Target, a DUF1684 domain-containing protein from Ignavibacteria: MKIRMCLLFFSLIVISCGKNYTSEEKEYISKIEKHRQKNDDFMKNNPDSPFNFKGKVHFEPLKYYEPDPNFVFKSELYGYNKKDTIVIFGTKGEERKVVRYGYVKLNYKDDELRVNVYEGTSKSGEKYFSIWFTDKTTGEETYGVGRYIDFELNPDKDFIYTIDFNLAYNPYCAYSPDYSCAIPTKEDYIALAIEAGEKNFH

Starting minibinder, 78 residues: DEEEKELKELLKEYSLEEIVKALKEVYEGWEVRIIEYILKENKKKSDEERLIILYRIFKNGGFNFLKDLVEMLKEMEQ

Predicted structure:
Amino acid sequence: MKIRMCLLFFSLIVISCGKNYTSEEKEYISKIEKHRQKNDDFMKNNPDSPFNFKGKVHFEPLKYYEPDPNFVFKSELYGYNKKDTIVIFGTKGEERKVVRYGYVKLNYKDDELRVNVYEGTSKSGEKYFSIWFTDKTTGEETYGVGRYIDFELNPDKDFIYTIDFNLAYNPYCAYSPDYSCAIPTKEDYIALAIEAGEKNFH
Amino acid sequence: DEEEKELKELLKEYSLEEIVKALKEVYEGWEVRIIEYILKENKKKSDEERLIILYRIFKNGGFNFLKDLVEMLKEMEQ
Repeated sequence: MKIRMCLLFFSLIVISCGKNYTSEEKEYISKIEKHRQKNDDFMKNNPDSPFNFKGKVHFEPLKYYEPDPNFVFKSELYGYNKKDTIVIFGTKGEERKVVRYGYVKLNYKDDELRVNVYEGTSKSGEKYFSIWFTDKTTGEETYGVGRYIDFELNPDKDFIYTIDFNLAYNPYCAYSPDYSCAIPTKEDYIALAIEAGEKNFH
Repeated sequence: DEEEKELKELLKEYSLEEIVKALKEVYEGWEVRIIEYILKENKKKSDEERLIILYRIFKNGGFNFLKDLVEMLKEMEQ
């Protein structure tokens, strides 16, 4: 982001500037901020959250990058001719079998990047879809095992998905030692510094 | 399996700390972060258990974990 600066002409004051955003981008940013407030309320108060479900954990507001509309992408869902079932591991060492269901494409500057969409099976036997990723921020400003983005299949095969990294979130094991979380594979590494979404909680 | 048996034999010759130092020479970036995180999350497990967990994660991720580790350990004895 090359426009993050602001200068005061009255004195030698160095201040950090935000980006100039359009009215549409400002509205989007406001929606993300409201979503984050609702998520903090869920984490603090809902009995199913990782701060409450397996025993009370001290809650603090979650930490985020400032919303950045430049990390919002559009893509069709591309299928594989043969979907691979692969083994992944949780942070406590357990095996899990998941399906590499398909992928989305991100266009960032001069690069086209492929991001896999995984199909998992919940404890109740229901299928769910998710993006699991690491990037250049992983283990620095963001959670060391990577981050997730929820994905929901649309029955319209021509549907254009929004892949929004401002909605990237930490696995529950970031908050509670009682959880074990899927570790993204080598193929799920995105060679960018994705400075959007949730940051390290601790 | 046969590679897991070889990893267990390496622990008779090298400490887990020495093995981790070698792995950090083999890998970089997010791979090193994953190694550190898994060791921390499994700190109550034995050195053998933690090494096998790392091996399984990296092998299934497509890395030549054992080969690269053994080659690096030989270089570091230099």

The binder met the target mainly through helices 3 and 4. Helix 3 stretched from Trp30, against the target's Thr134, Lys186 and Tyr189, past the Tyr143–Val145 loop to Thr91. Helix 4 covered the target's Phe89 and reached Gly93 and Ile183. Every residue named below with a number above 78 belongs to the target, and the rest to the binder. All structures and binding changes here were computed, not measured.

## Variant 1: S15P+W30R+M72Q

S15P+W30R+M72Q left predicted affinity about the same, so the start remained the working design. Positions 15 and 72 made no lasting target contact. Arg30 kept Thr134 but exchanged the tryptophan's Lys186 and Tyr189 contacts for Thr138 and a hydrogen bond to the Gly144 backbone, while Phe63 lost Lys186. Gains and losses may have cancelled.

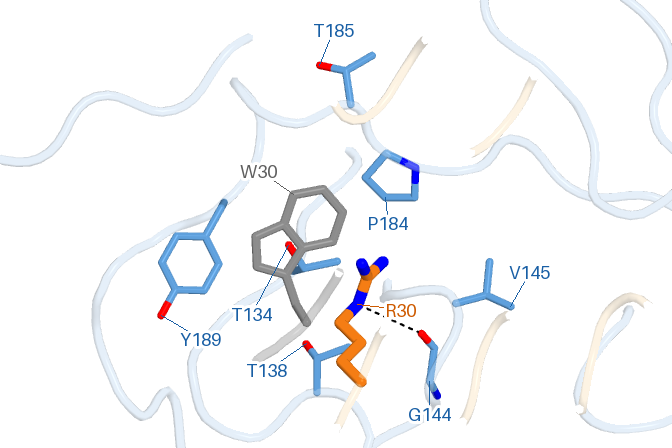
W30R with target Thr134, Thr138, Gly144 and Tyr189, showing the old side chain in gray, the new one in orange and target residues in blue. These views use one predicted model apiece and draw its polar contacts as dashes; a bond that most other predictions lack is treated as absent in the text.

## Variant 2: I34Y+Y37V+N42Y

I34Y+Y37V+N42Y was predicted to weaken binding and was dropped. Tyr37 had hydrogen-bonded to Tyr143, and Asn42 to the Thr91 backbone, while Ile34 only grazed the target. Removing those polar groups may have hurt, but the variant could not be placed reliably, so its contacts were unknown.

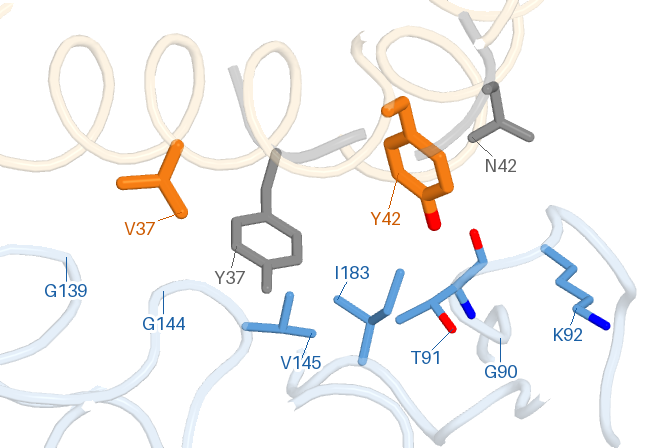
Y37V and N42Y with target Thr91, Lys92, Gly144 and Val145.

## Variant 3: I34T+R56N

I34T+R56N was roughly level by the score and was not kept. Where isoleucine had made only glancing contact, Thr34 hydrogen-bonded to the Gly144 backbone and rested against Val145. Asn56 lay on Phe89 as arginine had. The added contacts brought no net benefit in this pairing.

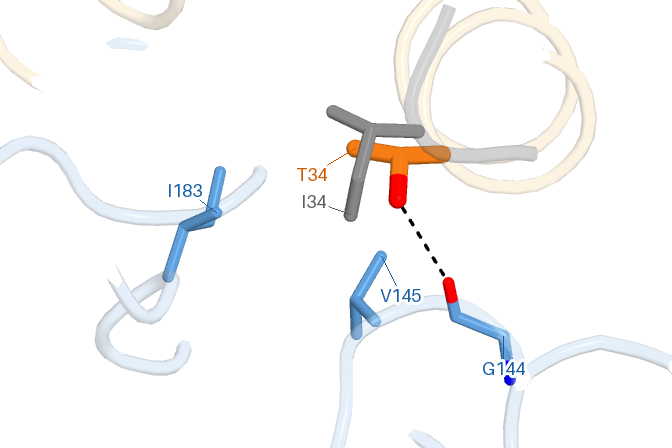
I34T beside target Gly144, Val145 and Ile183.

## Variant 4: I34T+E41W+R56L

Predicted affinity was lower for I34T+E41W+R56L, leaving the working design unchanged. Glu41 had brushed Thr91 and Arg56 had covered Phe89, but no dependable binding geometry emerged for the variant. Since I34T had been tolerated in variant 3, the bulky Trp41 or Leu56 seemed the likelier cause.

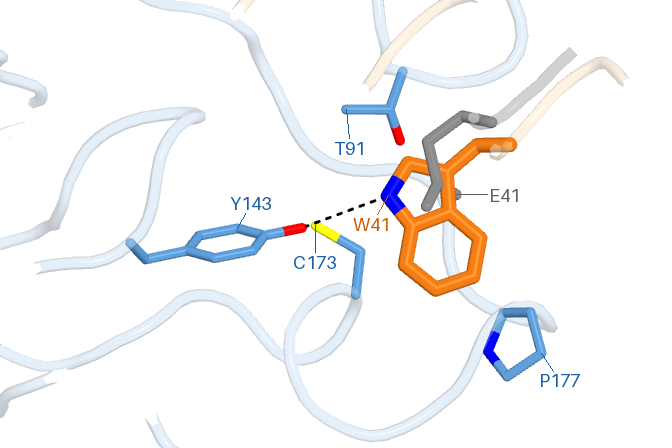
E41W with target Thr91, Tyr143, Cys173 and Pro177.

## Variant 5: Y37E+E41H

Y37E+E41H was predicted to strengthen binding greatly and became the working design. Glu37 still lay against Tyr143 and Val145, though without the tyrosine's hydrogen bond. Whereas Glu41 had hardly reached Thr91, His41 settled against both Thr91 and Cys173 and made a backbone hydrogen bond with Lys92. The compact, polar ring plausibly filled space that glutamate had left open, although neither substitution was tested alone.

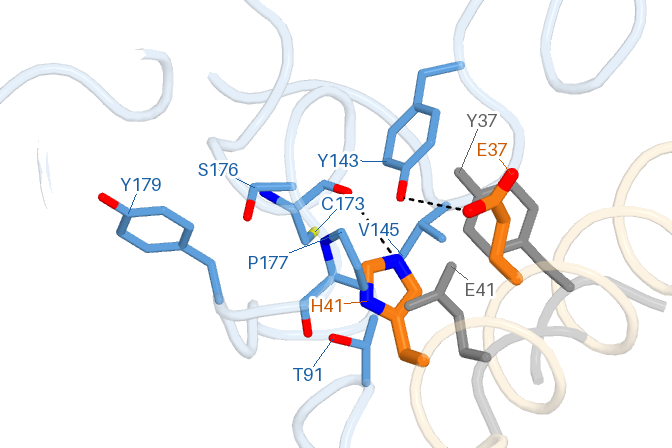
Y37E and E41H among target Thr91, Tyr143, Val145 and Cys173.

## Variant 6: R33N+I38H

R33N+I38H was predicted to destabilize the complex and was set aside. Arg33 had touched Gly139 and Gly144 and hydrogen-bonded to the Gly139 backbone, while the shorter Asn33 engaged Thr138 instead. His38 gave up the isoleucine's nonpolar contact with Ile183 and only skimmed Thr91. A polar ring may have suited that spot poorly, but either substitution could have been responsible.

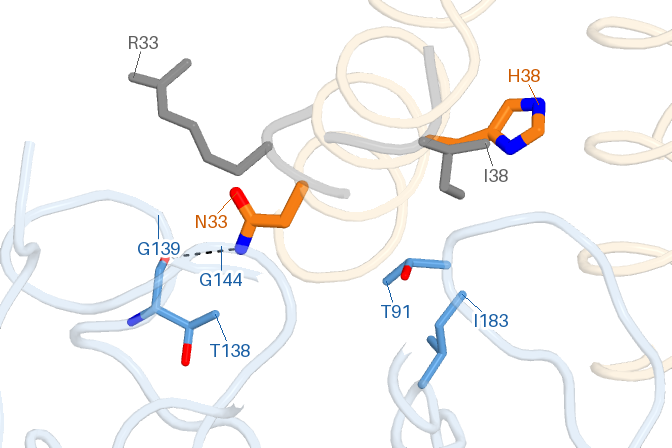
R33N and I38H with target Thr91, Thr138, Gly139 and Ile183.

## Variant 7: R33K+H41D+K45W

R33K+H41D+K45W was far inferior by the score and was discarded. It replaced Arg33 and Lys45, which had hydrogen-bonded to the backbones of Gly139 and Lys92, along with the histidine lying against Thr91 and Cys173. Without a trustworthy model of the new complex, the cost could not be traced to any one site.

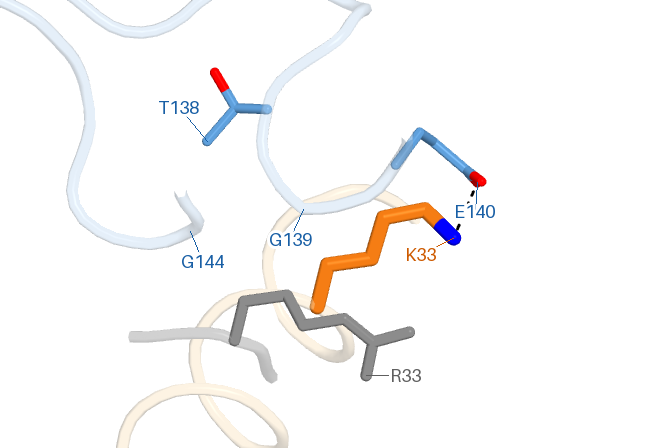
R33K near target Thr138, Gly139, Glu140 and Gly144.

## Variant 8: R33G+I38V+N60E

With R33G+I38V+N60E, predicted affinity was higher, and all three substitutions were carried forward. Locally, each gave something up: Gly33 lost Gly139, Val38 scarcely reached Ile183, and Glu60 stayed on Phe89 without the asparagine's hydrogen bond to the Val87 backbone.

Elsewhere, however, new backbone-to-backbone hydrogen bonds joined the binder's Ile34 to Gly144 and its Gly61 to Lys186. Smaller side chains on helix 3 may have let the main chains approach more closely.

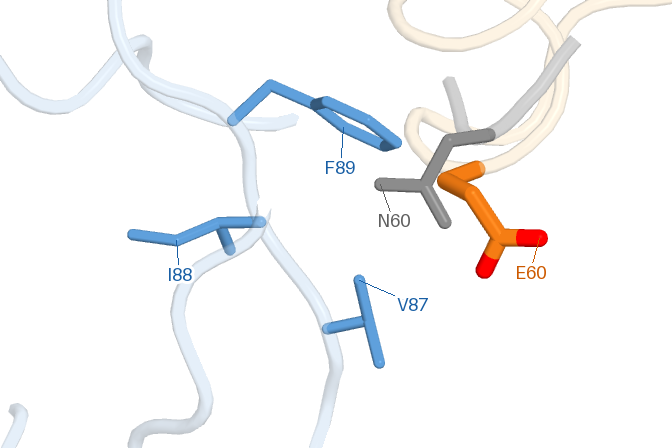
N60E beside target Val87, Ile88 and Phe89.

## Variant 9: W30D+R56W+G62E

W30D+R56W+G62E was predicted to weaken binding sharply and was rejected. Asp30 hydrogen-bonded to Thr134 and retained Thr138 and Tyr189, but lost the tryptophan's contact with Lys186. Gly61 and Phe63 also let go of Lys186, and Glu60 left Phe89. Trp56 and Glu62 made much the same contacts as their predecessors. That suggested, without proving, that a small carboxylate was a poor replacement for the broad indole ring.

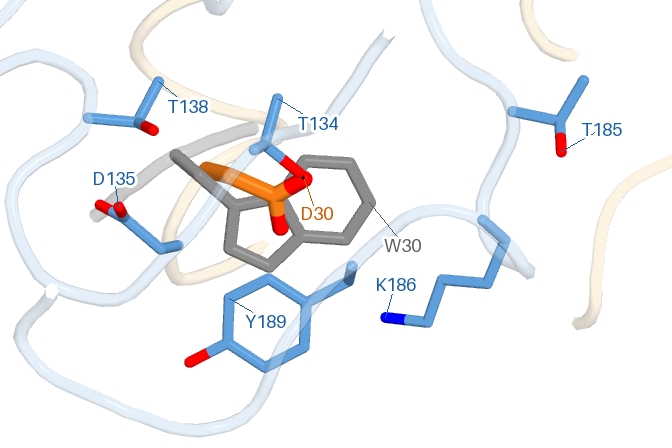
W30D with target Thr134, Thr138, Lys186 and Tyr189.

## Variant 10: G61S

G61S was predicted to stabilize the complex and joined the working design. Glycine had bonded to the Lys186 backbone through its own main chain, and serine also hydrogen-bonded to that backbone. Nearby, Glu60 gained Val87, while His41 lost Pro177. Serine offers a small hydroxyl and is less flexible than glycine, which may have steadied the end of helix 4.

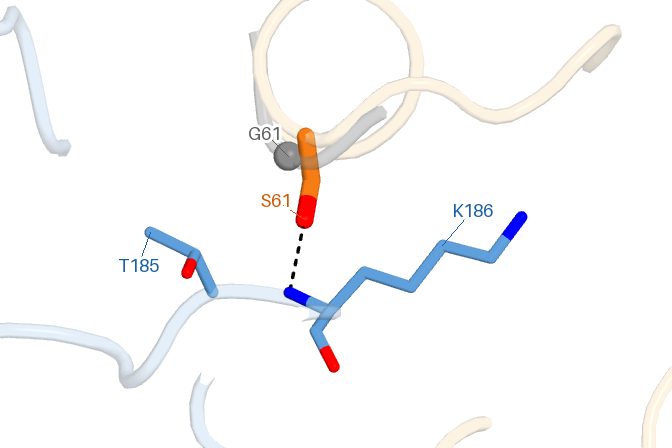
G61S next to target Thr185 and Lys186.

## Variant 11: I34A

Predicted affinity was much lower with I34A, so isoleucine stayed. Alanine preserved the main-chain bond to Gly144 but no longer reached Ile183. Ser61 also lost its bond to Lys186, though His41 regained Pro177. Position 34 apparently needed more than a methyl group, which fitted the earlier tolerance of threonine, a branched residue with contacts of its own.

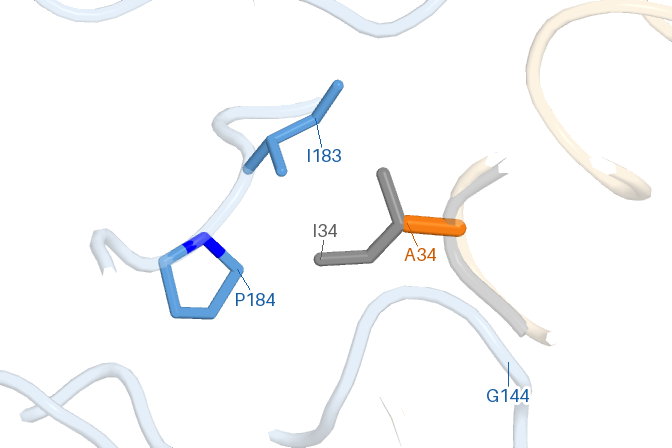
I34A with target Gly144, Ile183 and Pro184.

## Variant 12: N42Q

N42Q was inferior by the score and was not adopted. Like asparagine, Gln42 hydrogen-bonded to the Thr91 backbone and leaned on Lys92. The losses lay elsewhere: the hydrogen bond from His41 to Tyr143, and the contacts of Ile53 with Gly93 and Glu60 with Val87. Accommodating an extra methylene may have nudged the binder out of position.

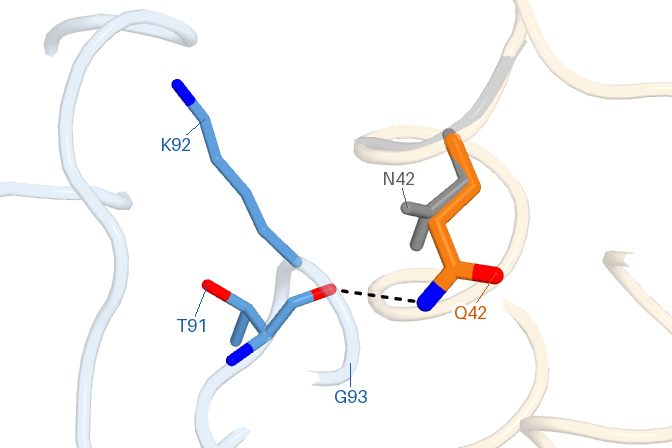
N42Q beside target Thr91, Lys92 and Gly93.

## Variant 13: I57S

I57S made little difference to predicted affinity, and the working design kept Ile57. Isoleucine had touched both Phe89 and Ile183, whereas serine touched only Phe89. Reaching Ile183 from this position seemed to contribute little.

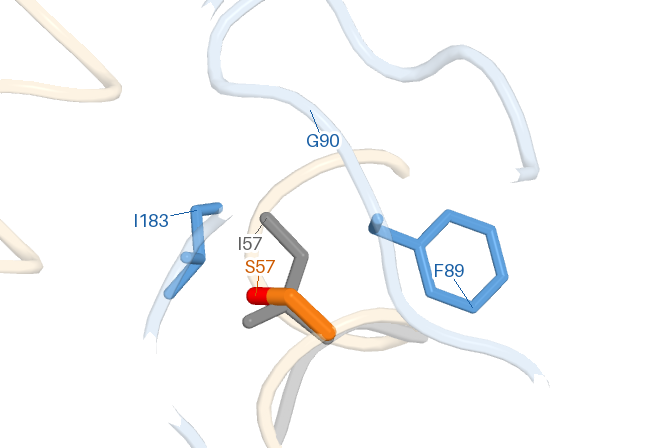
I57S with target Phe89, Gly90 and Ile183.

## Variant 14: W30R+S61N

W30R+S61N was predicted to destabilize the complex severely and was dropped. Arg30 held Thr134 and hydrogen-bonded to the Pro184 backbone but lost Thr138, Lys186 and Tyr189. Asn61 kept the bond to the Lys186 backbone. Arginine had been tolerated in variant 1, where it reached Thr138 and Gly144, so the penalty could have reflected its different placement here, the larger residue at 61, or both.

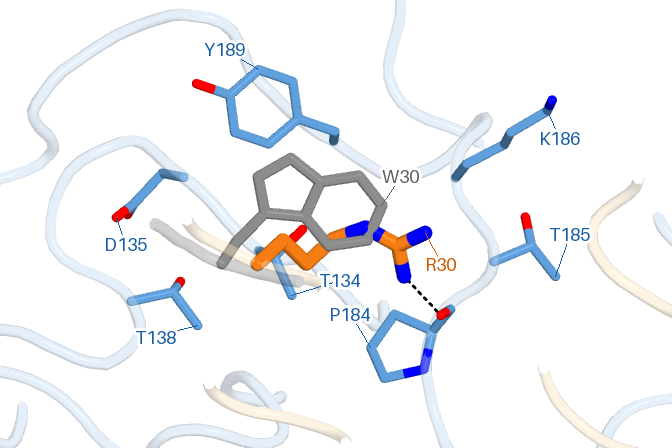
W30R among target Thr134, Pro184, Lys186 and Tyr189.

## Variant 15: S61T

S61T lowered predicted affinity, so serine was retained. Thr61 rested on Thr185 instead of hydrogen-bonding to the Lys186 backbone. His41 lost its bond to Tyr143 while gaining Pro177, and Glu60 left Val87. The added methyl group probably interfered with the bonding geometry available to serine.

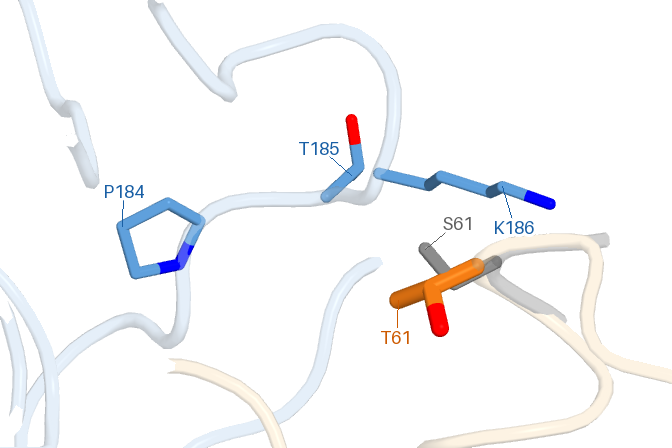
S61T near target Pro184, Thr185 and Lys186.

## Variant 16: G29Y+E37D

G29Y+E37D was predicted to weaken binding greatly and was not kept. Tyr29 reached Gly139 and Glu140, where glycine had merely grazed Thr138. Asp37 retained Val145 and the Tyr143 hydrogen bond that Glu37 had by then formed, but lost Gly144. Trp30 and Ser61 both disengaged from Lys186, and His41 lost its bond to Tyr143. Either the new bulk or the shorter acid could have shifted the interface.

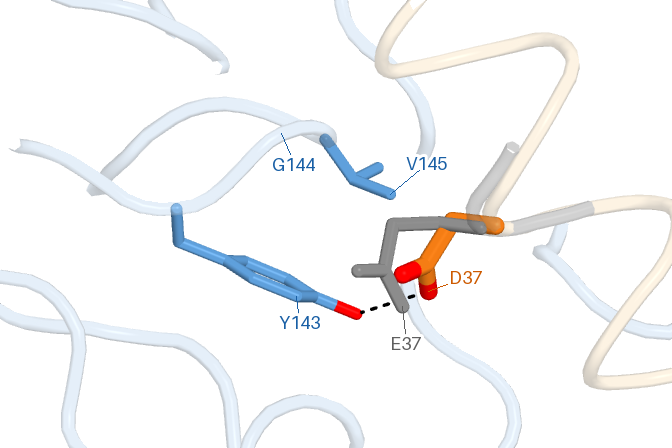
E37D with target Tyr143, Gly144 and Val145.

## The resulting design

The best design overall carried R33G+Y37E+I38V+E41H+N60E+G61S and had far higher predicted affinity than the start: DEEEKELKELLKEYSLEEIVKALKEVYEGWEVGIIEEVLKHNKKKSDEERLIILYRIFKESGFNFLKDLVEMLKEMEQ

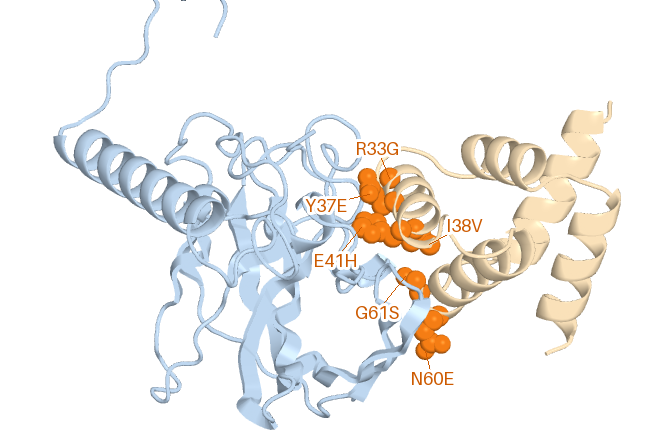
The whole final complex, with the target in pale blue, the binder in pale orange and side chains that differ from the start as orange spheres.

On helix 3, the predictions favored a broad aromatic, Trp30, against the target's Thr134, Thr138, Lys186 and Tyr189, and a branched Ile34 touching Ile183 with its backbone bonded to Gly144. They preferred Glu37 and His41 as a pair, both ultimately hydrogen-bonded to Tyr143, with the histidine also engaging Thr91 and Cys173. Asn42 and Lys45 supplied hydrogen bonds to the backbone of Thr91 and Lys92. Small residues at 33 and 38 were favored in combination with Glu60.

On helix 4, the preferred arrangement covered Phe89, with some latitude at 56 and 57, and ended in a small, unbranched Ser61 bonded to the Lys186 backbone.

The predictions argued against shrinking 34 to alanine, lengthening 42 to glutamine or branching 61 to threonine. Less conclusively, since other substitutions accompanied them, they also disfavored aspartate at 30, 37 or 41. Several inferior variants kept their local hydrogen bonds while losing distant contacts, so the modelled preference was for side chains that let the whole interface stay seated.